Substitutions in an antibody Fv against a colicin-like immunity protein

The target is a bacterial self-protective colicin-like immunity protein from Planctomycetia, or possibly one domain of it.

Target sequence: MSQRLLKFAEDFLQRKTPVEDFVDAYADAWRTERDNNEILEDDPITSEKLSTFFCLVDLYKPDEDREDYEVDEAELRLRMQRVFDGELDEPNNR

Starting Fv: VH: EVKLEESGGGLVQPGGSMKLSCAASGFYFRLFPMDWVRQSPEKGLEWVAEIRAGFANYAIHYAESVKGRFTVSRDDSKSSVYLQMNSLRAEDTGIYYCSGGHLDYWGQGTLVTVSA VL: QVVLTQSPGIMSASPGEKVTITCSASSSVSKIYWFQQKPGTSPKLWIYSTSKLASGVPARFRGSGSGTSYSLTISRMEAEDAATYYCQQRPSKPGTFGGGTKLEIK

Folding the sequences together gives this model.
């Protein structure tokens, strides 16, 4: 299940999925895996990546009236790619 | 298991101040927006404030009814969110809930009573 | 801001009856969330993204709608379903709640 979310995100980053088919579907699937206690059962690095993707898709707003912290498709892809590549630099309980 | 625990409520006179706290655990607190929602018999559920995560520049939004009087803040190192309430009015009376994970998780609430 | 109007404000249903609670938006929204609240407890996320059931929600519940018109439906009322239900919209800021529908068991 958690590998399924990671693959779904990877497919999006490889442009196999349009943004409109991805953001809501990812958020729904993440909630399903959370509710089944699957997100926190992954290794900590994968678990945090998947949760970061959930929070990033929440910032997606395609319209021109987006706030400075909100993202269009190009910025969403850029930030998700950085996270996918391992740019989780905040320690999570040191 | 997600846990949200509010504290700091009580009785306060109109014009007074009060600070609410909420301690969170069981999720990646630093990634998620945190919200305050209040409830009264007259108004039902009323969203009060949101503070977003660091990668969203800690952006803050307030309900118009509390702008200029309430200040939301968070401390990611303590997994905690706060609501400083100033110039309190009778209409601010209610149960104040801490909510997280885009309103997926709710605490049990803390009662704030603004009464002479 | 978007105003959500729930109807009815209060209703009663006998066990086994079909229940429909409506939520009307003052302008178009892309999705609605529903919360269930029982006396003395905090709200619980019940339906998200208009039609998706949250964890532990019985299959007899259904969410539907689009644009300005949304509903929560219970196919067969159970005593445990007696509660207050709130709709919420989030895409338009600030996120706003409906006034609630108190559902009672006869």
């Amino acid at each position: 299940m958690s590998q399924r979310l990671l693959k779904f995100a990877e497919d999006f980053l490889q442009r196999k999925t349009p943004v409109e088919d991805f953001v809501d579907a990812y958020a729904d699937a993440w909630r399903t895996e959370r509710d089944n206690n699957e997100i926190l059962e992954d290794d900590p690095i994968t678990s945090e990546k998947l949760s970061t993707f959930f929070c990033l898709v929440d910032l997606y707003k395609p319209d021109e009236d987006r706030e400075d912290y909100e993202v269009d498709e190009a910025e969403l892809r850029l930030r998700m790619q950085r996270v996918f590549d391992g740019e989780l630099d905040e320690p999570n309980n040191r | 298991e997600v846990k949200l625990e509010e504290s700091g409520g009580g009785l306060v006179q109109p014009g007074g101040s009060m600070k609410l706290s909420c301690a969170a655990s069981g999720f990646y607190f630093r990634l998620f927006p945190m919200d305050w929602v209040r409830q009264s018999p007259e108004k039902g559920l009323e969203w009060v404030a949101e503070i977003r995560a660091g990668f969203a520049n800690y952006a803050i939004h307030y309900a118009e009814s509390v702008k200029g009087r309430f200040t939301v803040s968070r401390d990611d190192s303590k997994s905690s969110v706060y609501l400083q309430m100033n110039s309190l009015r009778a209409e601010d009376t209610g149960i104040y809930y801490c909510s997280g994970g885009h309103l997926d998780y709710w605490g049990q609430g803390t009662l704030v009573t603004v009464s002479a | 801001q978007v105003v959500l109007t729930q109807s009815p404000g209060i209703m009663s249903a006998s066990p086994g009856e079909k229940v429909t609670i409506t939520c009307s938006a003052s302008s178009s929204v892309s999705k609605i969330y529903w919360f269930q609240q029982k006396p003395g407890t905090s709200p619980k996320l019940w339906i998200y993204s208009t039609s998706k059931l949250a964890s532990g929600v019985p299959a007899r519940f259904r969410g539907s709608g689009s644009g300005t018109s949304y509903s929560l439906t219970i196919s067969r009322m159970e005593a445990e379903d007696a509660a207050t239900y709130y709709c919420q919209q989030r895409p338009s800021k600030p996120g706003t709640f409906g006034g609630g529908t108190k559902l009672e068991i006869k």

The site is mostly helical, with hydrophobic Trp30, Phe54, Cys55 and Leu59, basic Arg31 and Arg34, several acidic residues and a loop bearing Tyr69. Antibody residues are marked heavy or light and numbered sequentially along each chain; unmarked residues are the target's. All structures and outcomes here are computed, not measured. Each variant is compared with the parent, the best design so far.

1. With heavy G101Y and D104S, predicted affinity falls sharply. The tyrosine adds packing against Trp30 and Arg34, but the serine offers only a hydrogen bond to Arg34 where aspartate formed salt bridges with Arg31 and Arg34. Lost charge pairing or crowding by the ring could be responsible.

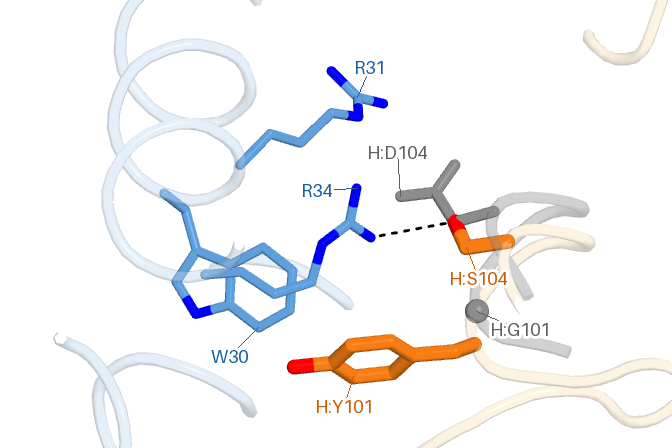
Heavy G101Y and D104S near Trp30, Arg31 and Arg34, with old side chains gray, new ones orange and target residues blue. The close-ups each come from a single predicted structure, whose polar contacts are dashed; the text goes by what most predictions agree on, which may be fewer bonds.

2. Heavy Y28F with R30N leaves predicted affinity about level. Phenylalanine still lies against Ser47, Glu48 and Ser51, without the hydrogen bond to Ser47, while asparagine gives up a salt bridge to Glu48. Neither polar contact appears essential.

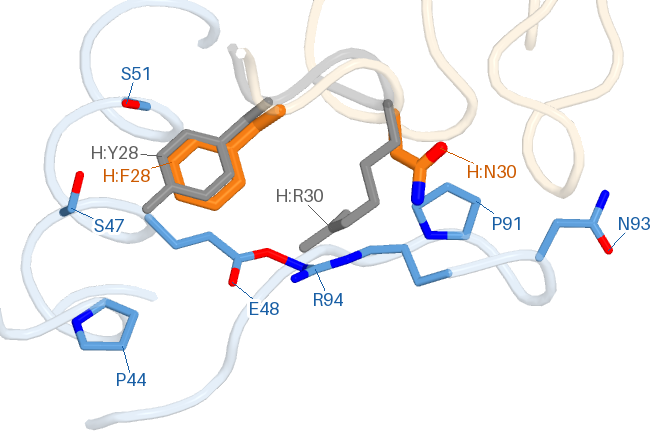
Heavy Y28F and R30N beside Ser47, Glu48 and Ser51.

3. Heavy F32W comes out behind in the prediction. Tryptophan meets the same Trp30, Phe54 and Cys55 in CDR-H1, but heavy His102 loses contact with Phe54. The larger ring may crowd its neighbor.

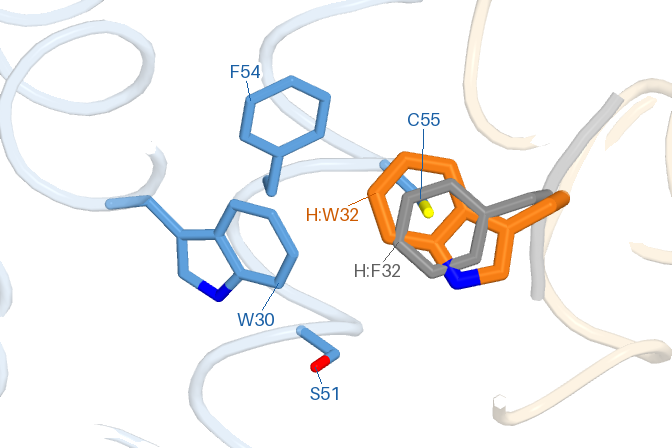
Heavy F32W with Trp30, Phe54 and Cys55.

4. Combining heavy Y28R and D104N lowers predicted affinity. Arginine gains a salt bridge to Glu48 but leaves Leu40 and Ser51. Neutral asparagine forfeits both salt bridges of the aspartate, a plausible cost, though the substitutions are not separated.

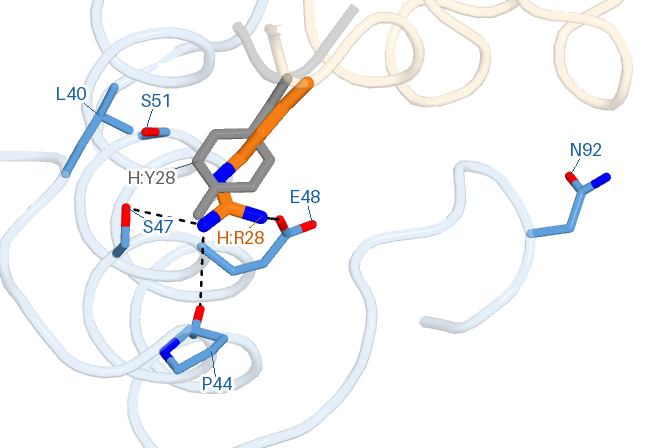
Heavy Y28R near Leu40, Ser47, Glu48 and Ser51.

5. Heavy F55Q comes out ahead in the prediction and becomes the parent. This CDR-H2 residue trades packing on Cys55, Leu56 and Leu59 for a hydrogen bond to Asp89, keeping its backbone hydrogen bond to Arg79. A flexible side chain may fit here more easily than a rigid ring.

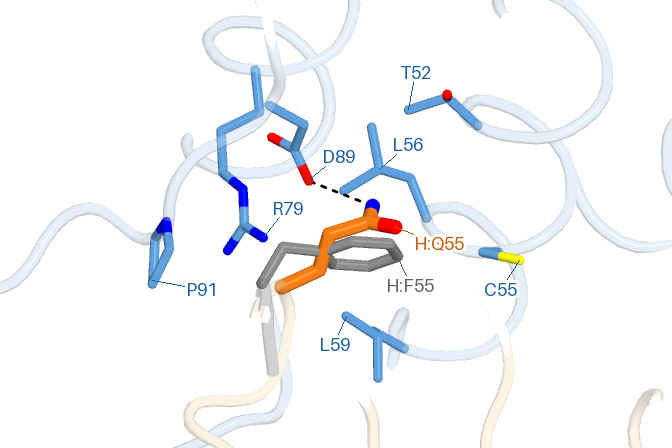
Heavy F55Q among Cys55, Leu56, Leu59, Arg79 and Asp89.

6. Heavy Y28F with D104E is about as likely to bind as the parent, by the model. The hydrogen bond to Ser47 goes again, while glutamate preserves the salt bridges to Arg31 and Arg34. Charge seems to matter more than length at heavy position 104.

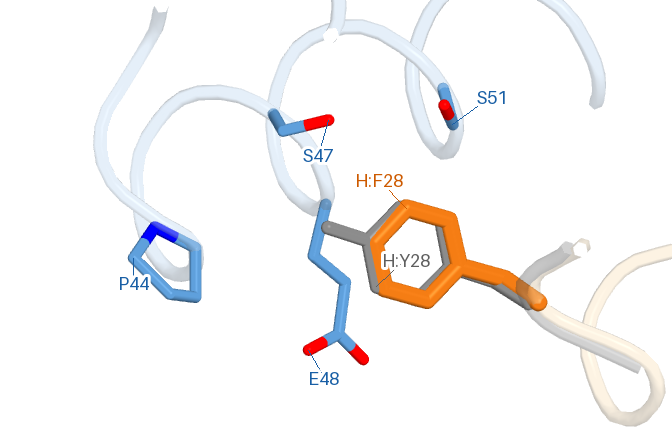
Heavy Y28F alongside Ser47, Glu48 and Ser51.

7. For heavy L31T with light P91E, predicted affinity decreases. Leucine rested on Ser51 and Thr52, whereas the shorter threonine only grazes Thr52 and Cys55. The glutamate finds no stable partner, and proline had little contact to lose. Thinner packing or an altered CDR-L3 shape may contribute.

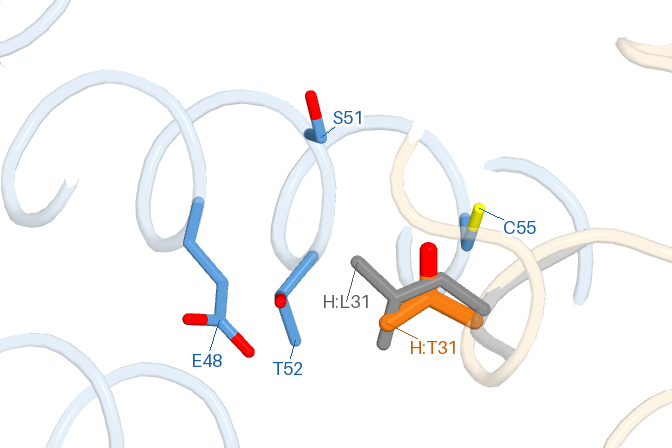
Heavy L31T near Ser51, Thr52 and Cys55.

8. Heavy Y28F with H102F raises predicted affinity, and both are carried forward. Heavy Phe28 keeps the tyrosine's packing. In CDR-H3, heavy Phe102 gives up histidine's hydrogen bond to Asp58 but adds Cys55 to its contacts with Phe54 and Asp58. A nonpolar ring plausibly suits this hydrophobic patch, although neither substitution is tested alone.

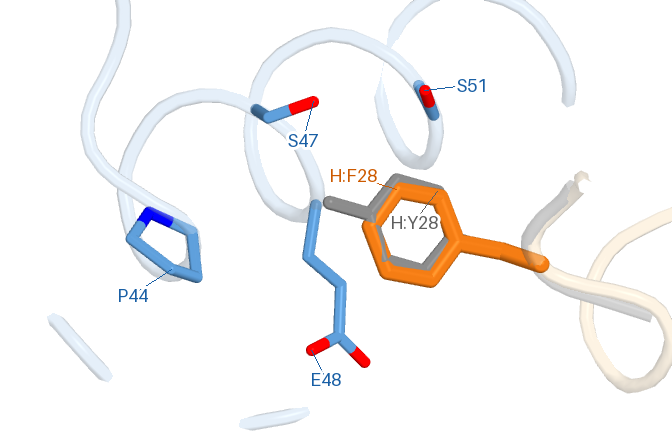
Heavy Y28F with Pro44, Ser47, Glu48 and Ser51.

9. The variant with heavy F28P and L31I is less likely to bind, by the model. Isoleucine reaches Thr52 and Cys55 as well as Ser51, but proline loses nearly all the ring's contact with Ser47, Glu48 and Ser51. That loss, or a constrained backbone, may outweigh the added packing.

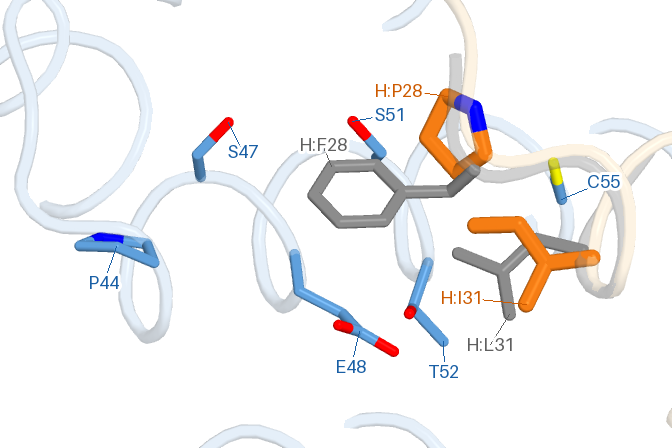
Heavy F28P and L31I along Ser47, Glu48, Ser51, Thr52 and Cys55.

10. Heavy Y58D with light Y48Q comes out far behind in the prediction. Heavy position 58 has no steady target contact in either form. The framework residue light Tyr48 lay against Arg31 and hydrogen-bonded to Thr32, while glutamine only brushes Arg31. The antibody also shifts on the target, suggesting that one or both tyrosines help position it.

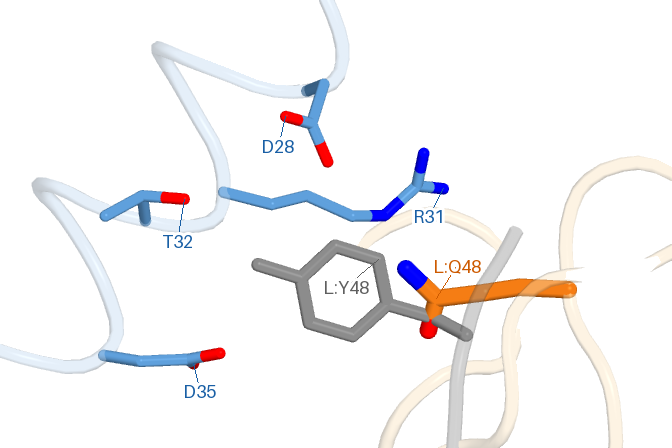
Light Y48Q near Asp28, Arg31 and Thr32.

11. With heavy F32I, predicted affinity drops steeply. Isoleucine holds none of phenylalanine's contacts with Trp30, Phe54 and Cys55. Taken with the tryptophan variant, this suggests that the patch needs a ring of phenylalanine's size, and hydrophobicity alone is insufficient.

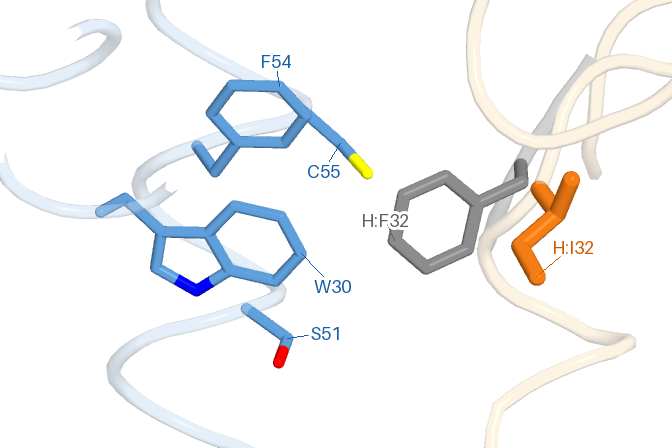
Heavy F32I facing Trp30, Phe54 and Cys55.

12. Heavy G54R makes little difference to predicted affinity, and the parent stays. Arginine forms a salt bridge with Glu90 where glycine had no lasting contact, but light Lys93 loses one with Glu70. The two changes may cancel.

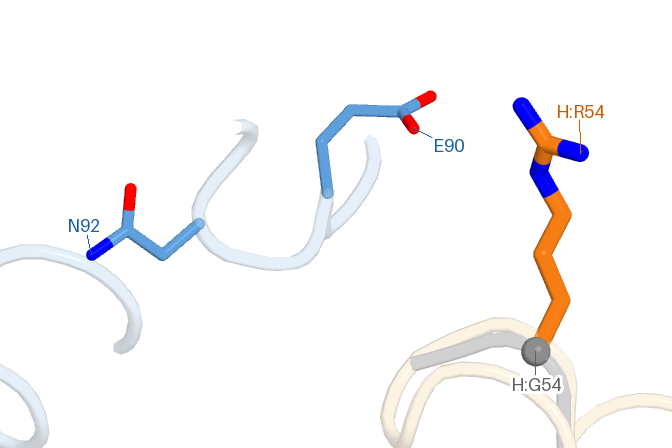
Heavy G54R beside Glu90 and Asn92.

13. When heavy Y105F is paired with light Y48S, predicted affinity falls. Phenylalanine stays against Arg34 but cannot hydrogen-bond to it. Serine bonds to Asp28 in place of tyrosine's contacts with Arg31 and Thr32. Either loss could loosen the hold on this helix.

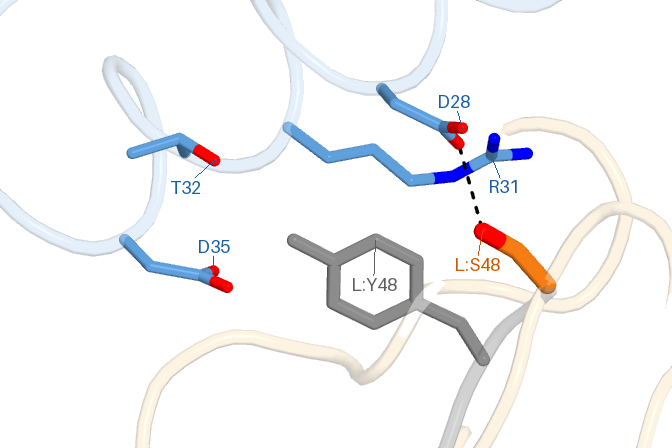
Light Y48S with Asp28, Arg31 and Thr32.

14. Heavy Q55M with light K52N increases predicted affinity, giving a new parent. Methionine drops the hydrogen bond to Asp89, regains packing on Cys55, Leu56 and Leu59, and makes backbone hydrogen bonds to Arg94 as well as Arg79. Asparagine retains little of lysine's contact with Asp28. Methionine may combine glutamine's flexibility with phenylalanine's hydrophobicity, but its share of the gain is not isolated.

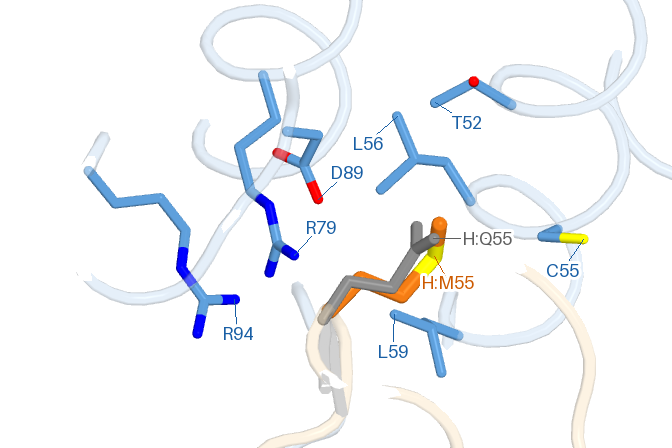
Heavy Q55M among Cys55, Leu56, Leu59, Arg79, Asp89 and Arg94.

15. After light Y33F, predicted affinity is essentially unchanged, and the substitution is not kept. Phenylalanine sits against Arg31, which tyrosine only skimmed, but the added contact brings no evident benefit.

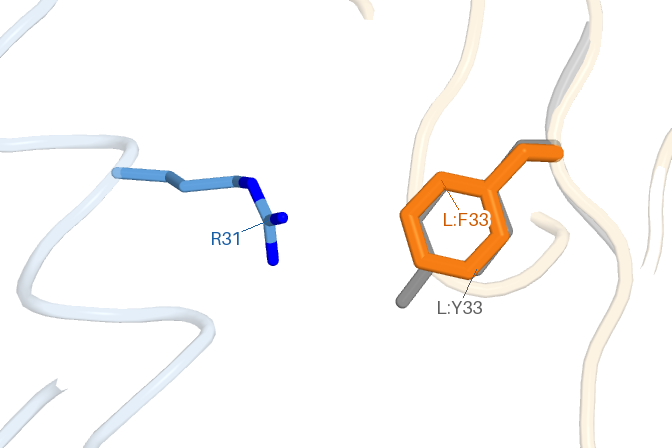
Light Y33F next to Arg31.

16. Heavy A56P with A59H is far less likely to bind, by the model. Histidine maintains contact with Tyr69, but proline loses alanine's packing on Leu59 and Tyr69. Heavy Met55 also loses its backbone hydrogen bonds to Arg79 and Arg94, suggesting that the pair distorts CDR-H2.

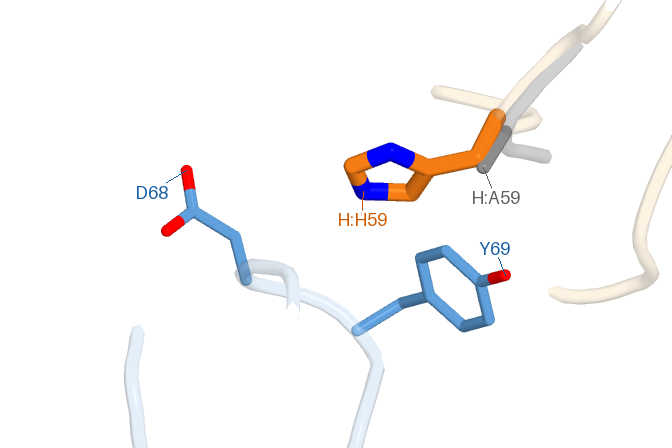
Heavy A59H beside Asp68 and Tyr69.

The best design overall is variant 14, which carries heavy Y28F, F55M and H102F and light K52N. It comes out far ahead of the starting Fv in the prediction, with a confidently modelled interface.

Final Fv: VH: EVKLEESGGGLVQPGGSMKLSCAASGFFFRLFPMDWVRQSPEKGLEWVAEIRAGMANYAIHYAESVKGRFTVSRDDSKSSVYLQMNSLRAEDTGIYYCSGGFLDYWGQGTLVTVSA VL: QVVLTQSPGIMSASPGEKVTITCSASSSVSKIYWFQQKPGTSPKLWIYSTSNLASGVPARFRGSGSGTSYSLTISRMEAEDAATYYCQQRPSKPGTFGGGTKLEIK

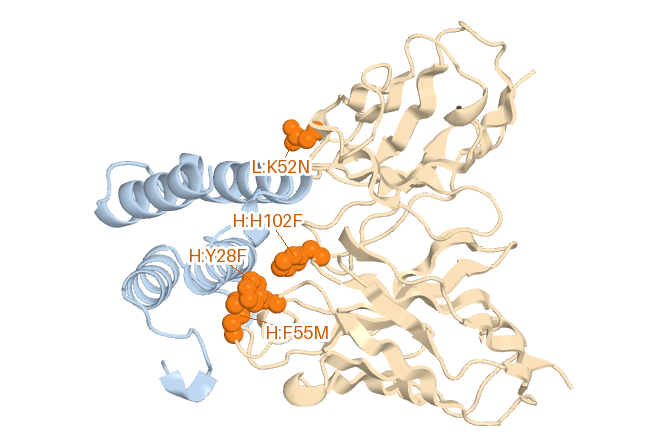
The final complex, with the target pale blue, the antibody pale orange and side chains that differ from the start as orange spheres.

Against this target, the predictions favor a hydrophobic center with polar contacts around it. The clearest preference is for phenylalanine at heavy 32, against Trp30, Phe54 and Cys55. The favored design adds phenylalanine at heavy 102 and a flexible side chain at heavy 55, where methionine covers Cys55, Leu56 and Leu59. It keeps an aromatic ring at heavy 28, leucine at heavy 31 and alanines at heavy 56 and 59. Around Arg31 and Arg34, the predictions favor an acid at heavy 104 and tyrosines at heavy 105 and light 48. Outlying salt bridges to Glu48 or Glu90 appear to add little.

The predictions argue against isoleucine or tryptophan at heavy 32. Less certainly, because these come from paired substitutions, they also disfavor neutralizing heavy 104, removing the ring at light 48, and placing proline at heavy 28 or 56.